The target is the N-terminal domain of Lon protease from Chloroflexus aurantiacus.

Target sequence: LPLIPLEGAVVFPYIVVSLTLDELGSASAEAAAREGRQVLLAARRPDAPADAPITDQLFNVGVVARIEQLGTLPNGASGVVVRGLVRAVLGEAVQTTPYLRFRFTRRPDVFERTPELEQLMVEVHAAIDAVLELRPGVTQEIRNFVRSIDDPGHLADNTGYSPDYTFAERQELLETFDVSERLRKVLMFYRKQF

Starting minibinder: SKLEKFKEVFEDYGLLTDILFYFENKSPEEFKEKFGDDLYNLVMKIKEENPEKFKELVDEYLPFR

Co-folded model of the target and the binder:
Amino acid sequence: LPLIPLEGAVVFPYIVVSLTLDELGSASAEAAAREGRQVLLAARRPDAPADAPITDQLFNVGVVARIEQLGTLPNGASGVVVRGLVRAVLGEAVQTTPYLRFRFTRRPDVFERTPELEQLMVEVHAAIDAVLELRPGVTQEIRNFVRSIDDPGHLADNTGYSPDYTFAERQELLETFDVSERLRKVLMFYRKQF
Amino acid sequence: SKLEKFKEVFEDYGLLTDILFYFENKSPEEFKEKFGDDLYNLVMKIKEENPEKFKELVDEYLPFR
Repeated sequence: LPLIPLEGAVVFPYIVVSLTLDELGSASAEAAAREGRQVLLAARRPDAPADAPITDQLFNVGVVARIEQLGTLPNGASGVVVRGLVRAVLGEAVQTTPYLRFRFTRRPDVFERTPELEQLMVEVHAAIDAVLELRPGVTQEIRNFVRSIDDPGHLADNTGYSPDYTFAERQELLETFDVSERLRKVLMFYRKQF
Repeated sequence: SKLEKFKEVFEDYGLLTDILFYFENKSPEEFKEKFGDDLYNLVMKIKEENPEKFKELVDEYLPFR
């Protein structure tokens, strides 16, 4: 698939985001739009040498996303609305010019509904509820939405947009394929913030 | 305002683009399946109370159509 490199951002499954694109990213997005609207998203390592090949600068875990909208932003830059679908492990780069193209393996969520997972879900829901209690203006509609999240992977990944996580924490959560482990990390990061 | 509080809260959780995309581009049934009836009705009420400000919000987060 074509790949859009991300700078300082992490995209999770199920989440819709807008991205500003440079020429390289725009070329990847346009290619993906012609080829079935799927694209790889992967972040650049913040400590990667600027003179390294771009293929050596990327984290090897990203996401397959669907291109929902592609066009021009009000400032004249290219932009895209993407919806995350599934975690992906990057394989070999097939192409680097005129845009990036990689082989990849999908990594869908893996979990069993054990009593341990159900208890972990309760704890994560309670932690999110506690944060929402402290925020002025939170309505019952928002609380009901959060309480309704029953998929363990979606619950873990829903917190991926929170401004309370660092980039490194977001990338670590993305790289955590085991859903129970991912939920434990979400809980640990929440408690550390508060 | 109700719209400004809605924007502030949902932006903090990274949900605003998602909700606006579904509201503008998916059926009411698809929206309700993901976010629930109560949130759909909230967004409908916000739009009805100030359609011009709601359009500006959509254009801020979904800037190309």

All structures and outcomes here are computed predictions, not measurements, and real binding may differ.

The first variant, Y22->M + F35->L, scores below the starting design. The binder's L35 still lies against target F145, and position 22 is marginal to the interface with either side chain. Elsewhere, binder Y13 loses its hydrogen bond to target R135, and K34 loses its bond to the backbone of target Y14. The two aromatic rings may help hold their neighbors in place. The starting sequence remains the working design.

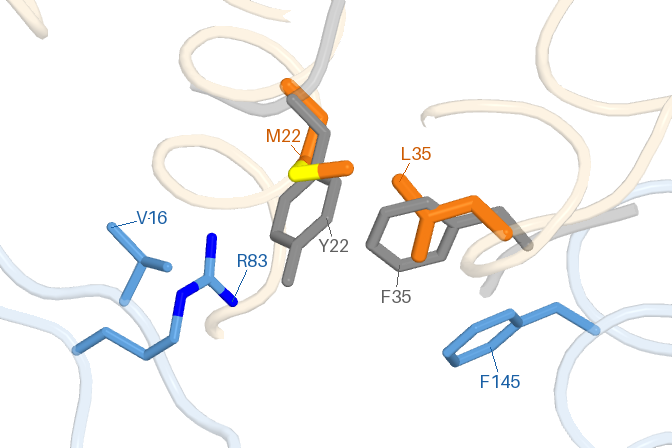
F35->L and Y22->M near target V16, R83 and F145, with old side chains in gray, new ones in orange and target residues in blue. Here and below, any dashes link polar atoms that lie close in one sampled model; the text follows the consensus of the predictions, so the two can differ.

With V9->I + T17->P + F21->L, predicted binding is essentially unchanged. In helix 1, I9 keeps target I142 and trades G137 for V138. In helix 2, P17 loses target V17 and L21 loses target V16. A salt bridge from binder E8 to target R135 may compensate, but the mutations are not kept.

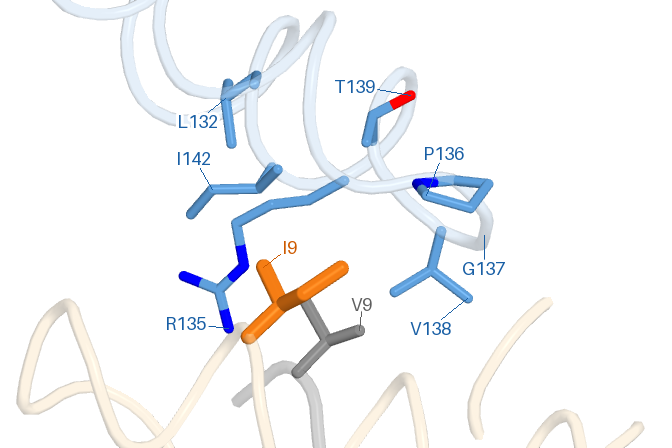
V9->I beside target G137, V138 and I142.

D12->E + F21->Y also scores level with the working design and is set aside. The longer E12 preserves the salt bridge to target R135 and reaches P163, while Y21 adds a hydrogen bond to target E68. Against these gains, binder V9 leaves target I142 and binder F64 leaves target L73.

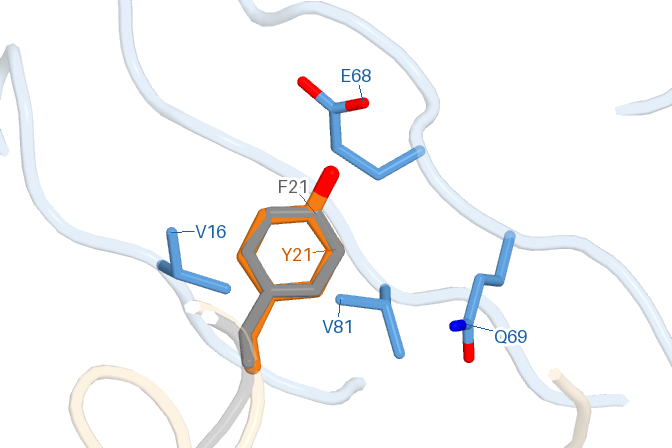
F21->Y with target V16, E68, Q69 and V81.

On introducing D12->G + T17->V, the modelled interface improves. Glycine gives up the salt bridge to target R135, so that pairing appears dispensable. Valine replaces the threonine hydroxyl with a methyl and rests on V17 and S18 of a target strand, while binder L15 and D18 both pick up target Y161. A more nonpolar contact or a freer backbone could be responsible. This becomes the working design.

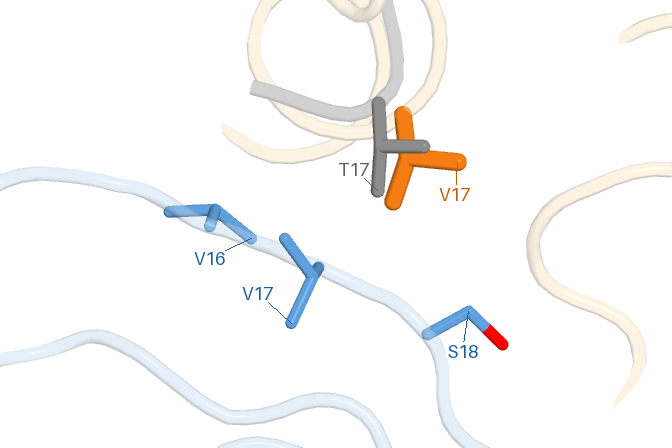
T17->V against target V16, V17 and S18.

Y13->M + L15->M + D38->E is expected to reduce affinity and is dropped. Locally little seems amiss: M13 exchanges target V138 for L132, M15 adds target F145, and E38 adds target E141. The cost may lie along the strand, where binder V17 loses target S18 and binder D18 loses its hydrogen bond to the backbone of target V16.

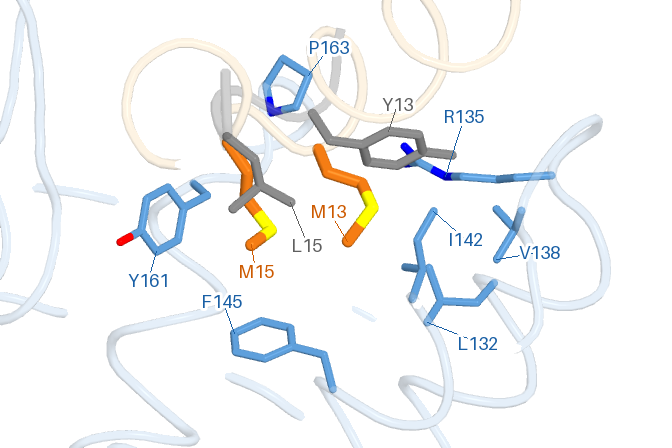
Y13->M and L15->M among target L132, V138, I142, F145 and Y161.

V17->F + D18->Y scores far below the working design. Before the change, binder V17 sits on the target strand and D18 hydrogen-bonds to target Y161 and the V16 backbone. Afterwards the binder cannot be placed reliably, so there are no new contacts to interpret. Plausibly, this face of helix 2 has no room for two large rings.

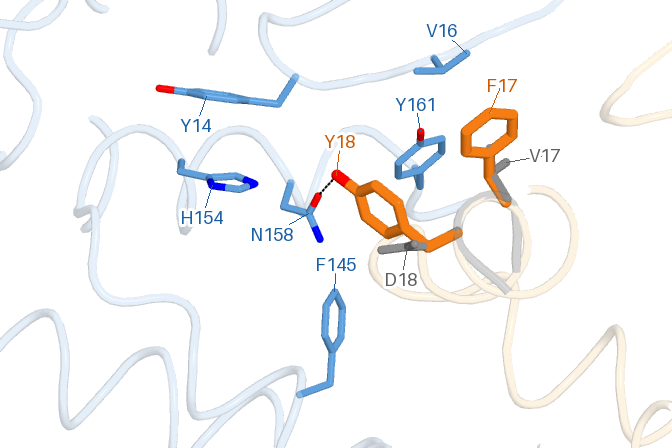
V17->F and D18->Y near target Y14, V16, F145 and Y161, with the old binder superposed on the new pose.

F21->L + D38->E + M44->K leaves predicted binding about where it was and is not retained. L21 again loses target V16, E38 preserves the hydrogen bond to target N144, and position 44 makes no lasting contact. The binder shifts, with D18 exchanging its bond to the target V16 backbone for a salt bridge to R83, apparently an even trade.

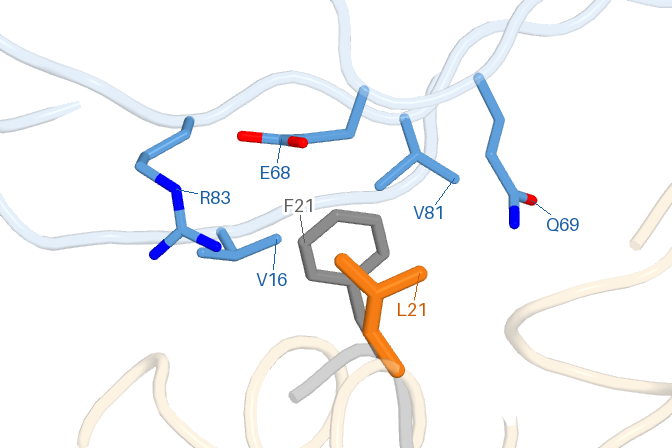
F21->L with target V16, E68 and R83.

E8->D + L15->M + D38->E likewise scores alongside the working design, which stays. Neither acid at position 8 engages the target steadily. M15 and E38 again add target F145 and E141, respectively, while binder V17 loses target S18. The M15 and E38 pair thus seems tolerated, and the earlier setback may depend on its combination with M13.

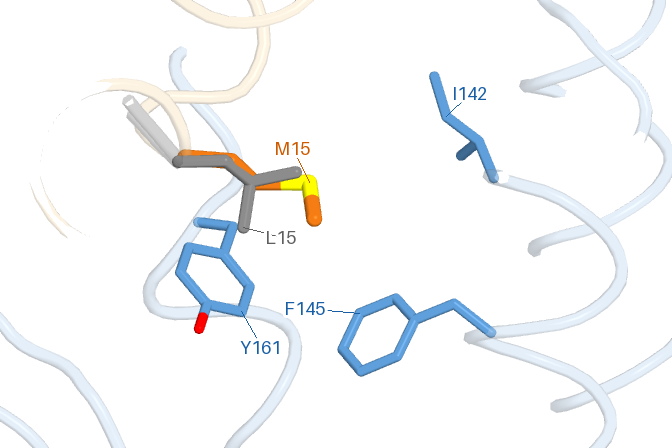
L15->M beside target I142, F145 and Y161.

Y13->M + D38->E + F64->L is expected to enhance affinity. M13 keeps target I142 but releases V138, and E38 lies against target E141 while still bonding to N144. In the binder's tail, L64 covers nearly the same strand surface as phenylalanine, including target Q69, G71, L73 and V80. M13 and E38 also appeared in a losing variant, so the difference may come from L64, from retaining L15, or both. All three mutations enter the working design.

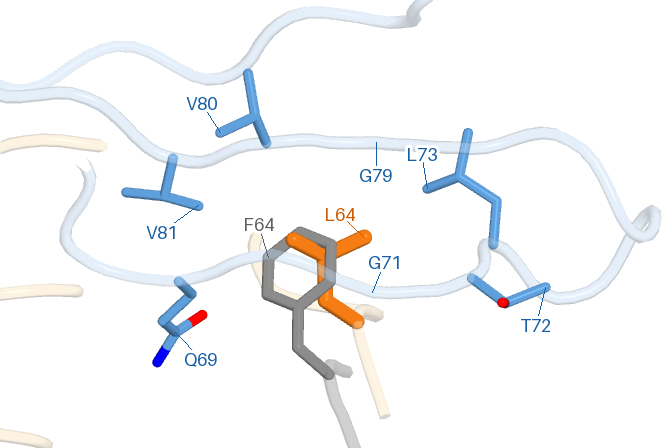
F64->L against target Q69, G71, L73, G79 and V80.

Under Y22->E + L64->N, the modelled interface deteriorates slightly. The binder moves and E22 forms a salt bridge with target R83, but N64 replaces leucine's broad packing with a main-chain hydrogen bond to target T72. The new polar contacts probably fall just short of repaying the lost nonpolar burial.

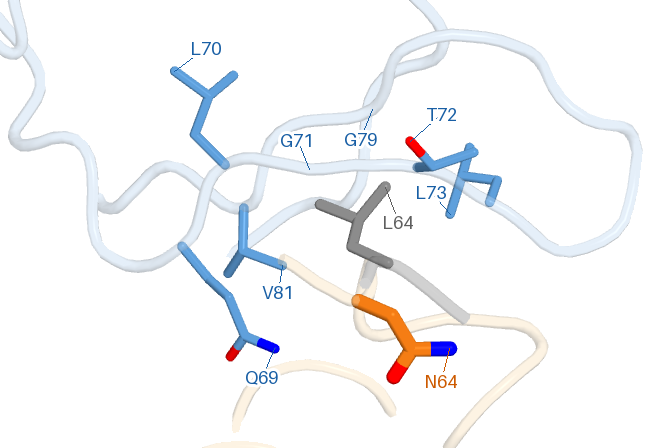
L64->N near target Q69, G71, T72 and L73.

For G12->Y + E38->S + L39->R, predicted binding is reduced. Y12 reaches target V131, R135, S162 and Y190, and R39 forms a salt bridge with target E141. The short S38 also bonds to target E141 but loses N144, and binder K5 and V9 leave target G137. The added contacts may come at the expense of how helix 1 sits.

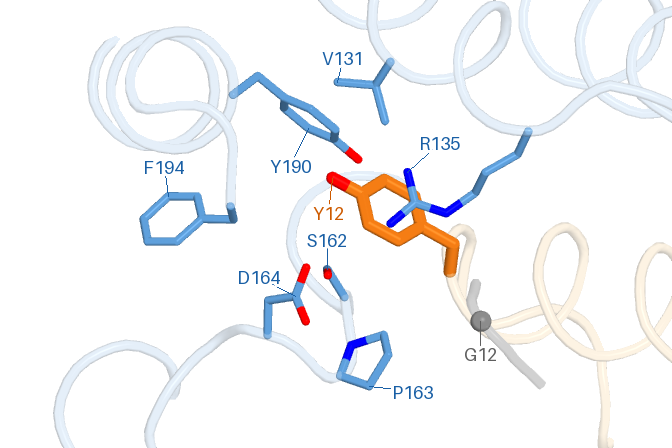
G12->Y among target V131, R135, S162 and Y190.

The double reversion M13->Y + L64->F scores far below the working design. Y13 touches more of the target than methionine does and hydrogen-bonds to its R135, but the binder is displaced and F64 retains only target Q69. Because E38 is still present, it seems insufficient for the earlier gain, which points to M13, L64 or the two together.

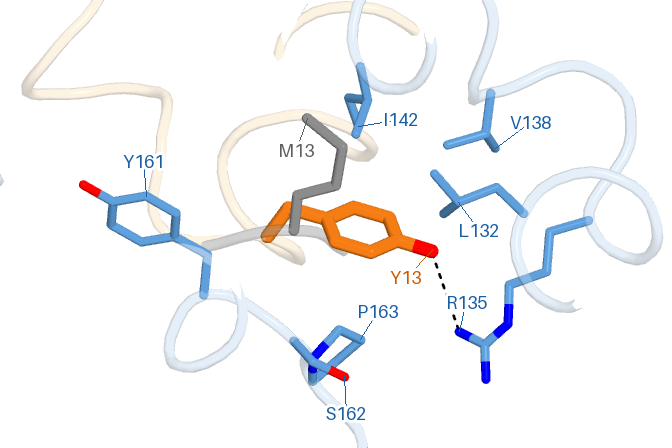
M13->Y with target L132, R135, V138, I142 and P163.

M13->I + L62->F is expected to reduce affinity sharply. I13 leaves target I142 and bonds through its backbone to target N158, while F62 settles on target V81, which leucine only grazed. As the binder moves, K5 and V9 lose target G137. A beta-branched residue may suit this part of helix 1 poorly, though the contacts do not explain so large a drop.

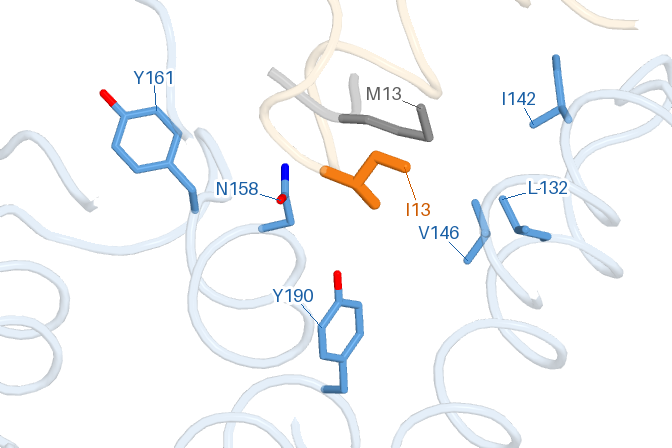
M13->I near target I142, V146, N158 and Y161.

Predicted binding is about the same after K5->V + V17->T, and neither mutation is kept. In a shifted pose, V5 adds target V138 to its contact with G137, while T17 keeps target V16 but loses target V17 and S18. A gain at the loop may offset a loss at the strand.

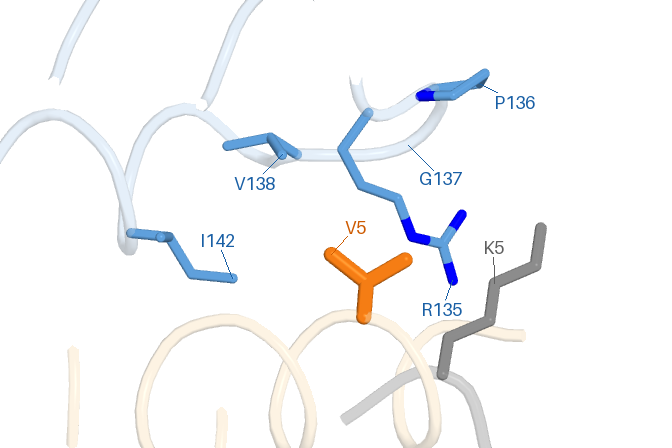
K5->V beside target R135, P136, G137 and V138.

With G12->Y + F21->L + L64->Y, the modelled interface deteriorates severely. Y12 hydrogen-bonds to target S162 and Y64 to the backbone of target L19, but the binder is repositioned and L21 gives up target V16, Q69 and V81. Earlier variants tolerated L21, which casts some suspicion on the tyrosines, although F21 has more packing to lose in this background.

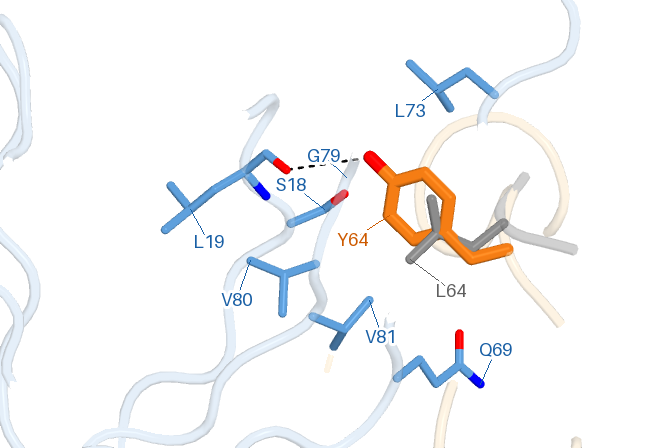
L64->Y with target L19, L73, G79, V80 and V81.

F35->R + E38->K + L64->W scores below the working design. R35 keeps target F145 and adds hydrogen bonding to target Y14. K38 loses both the bond to target N144 and the contact with E141, while W64 moves off target G71 and G79 toward S18 and V81. The indole may be too large for leucine's site, but the loss at position 38 could matter as much.

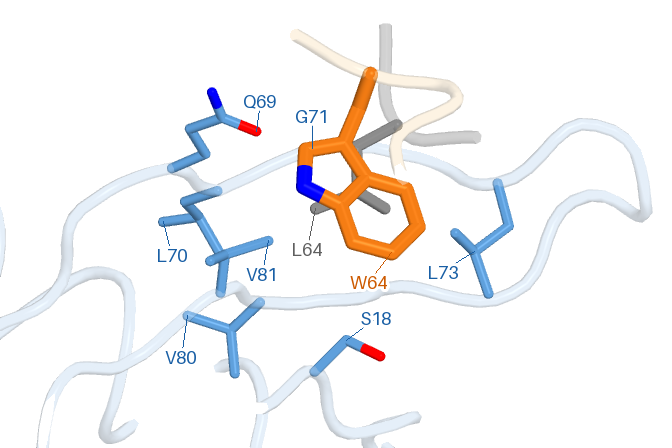
L64->W against target S18, Q69, L73 and V81.

K5->A + L15->M + M44->K slightly improves predicted binding. The small A5 nestles against R135, G137 and V138 of the target loop, where lysine met only G137. M15 keeps target F145 and exchanges I15 for N158, and K44 still has no persistent partner. The binder resettles, bringing K2 onto target T139 and E8 into a salt bridge with target R135. M15 and K44 each appeared in neutral variants, so A5 is a plausible but unproven contributor. All three join the working design.

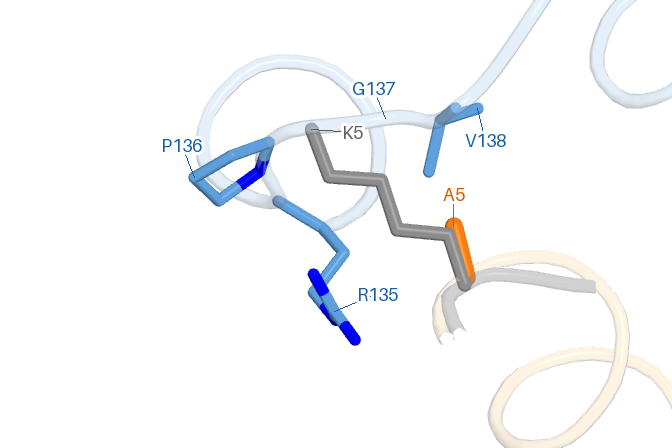
K5->A beside target R135, P136, G137 and V138, with the old binder superposed on the new pose.

K2->L + L64->Y is expected to reduce affinity. L2 keeps the contact with target T139. Y64 gains hydrogen bonds to target S18 and the V80 backbone but loses Q69 and T72, and neighboring binder P63 leaves target L73. The disturbed tail looks the likelier cause.

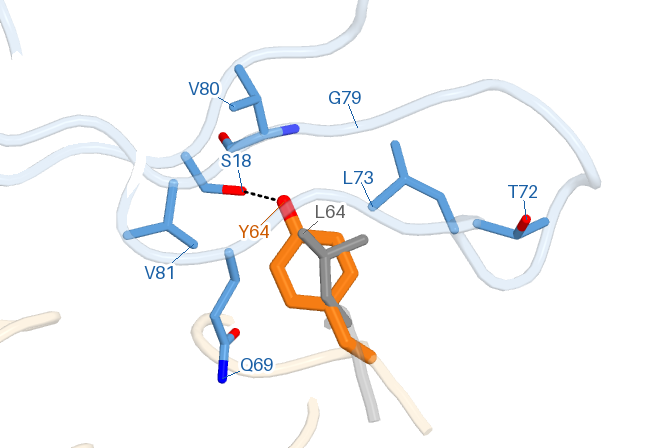
L64->Y near target S18, Q69, T72, L73 and V80.

After A5->T + M13->S + L64->M, predicted binding is greatly reduced. T5 retains only target G137, S13 loses target V146 and N158, and M64 swaps its packing for a main-chain bond to target T72 as the binder shifts. Three separate patches lose contact together, which may explain the size of the drop.

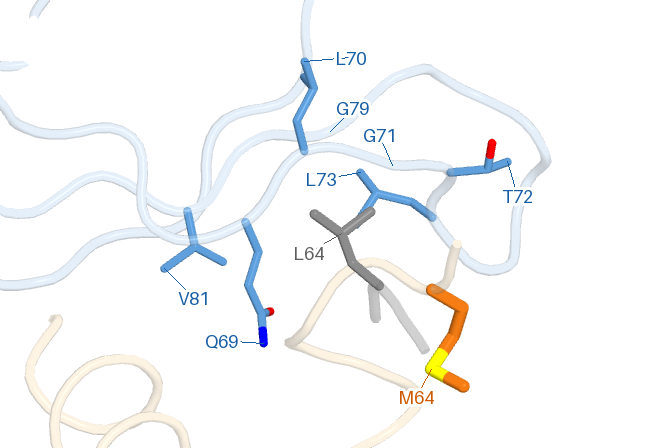
L64->M with target Q69, G71, T72 and L73.

The best design overall carries K5->A + D12->G + Y13->M + L15->M + T17->V + D38->E + M44->K + F64->L. It scores far above the start, and its interface is predicted with confidence.

Final sequence: SKLEAFKEVFEGMGMLVDILFYFENKSPEEFKEKFGDELYNLVKKIKEENPEKFKELVDEYLPLR

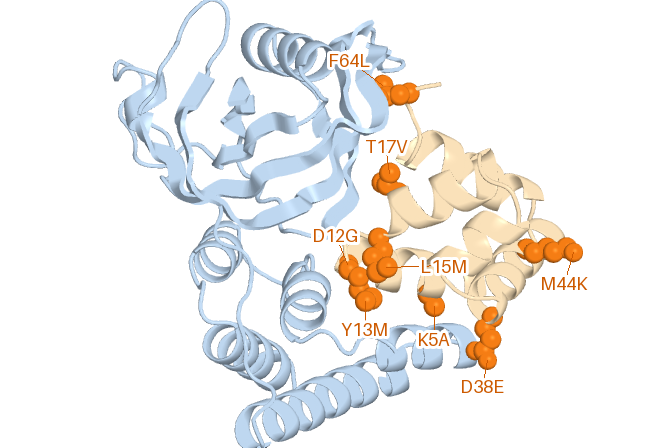
The final complex, with the target in pale blue, the binder in pale orange and side chains that differ from the start as orange spheres.

The predictions favor a binder that covers two largely nonpolar target surfaces, although no mutation was tested alone. On the helical surface, target L132, I142, F145 and V146 take hydrophobic side chains from binder V9, F10, M13, M15, F35, L39 and L42. On the strands, binder V17 and D18 meet target V16, while P63 and L64 cover the region around target L73. Leucine is the preferred residue at 64: every variant replacing it, whether with an aromatic, asparagine or methionine, scores lower.

Around this core, the predictions favor small binder residues at 5 and 12, with alanine against the target's R135 to V138 loop and glycine pairing its backbone with target S162. Acidic side chains supply polar links, from binder E8, D18 and E38 to target R135, R83 and N144, respectively. The changes to avoid are large rings at 17 and 18 together, tyrosine at 12, and replacing M13 with tyrosine, isoleucine or serine. Extra hydrogen bonds or salt bridges are generally not expected to help when they displace existing packing.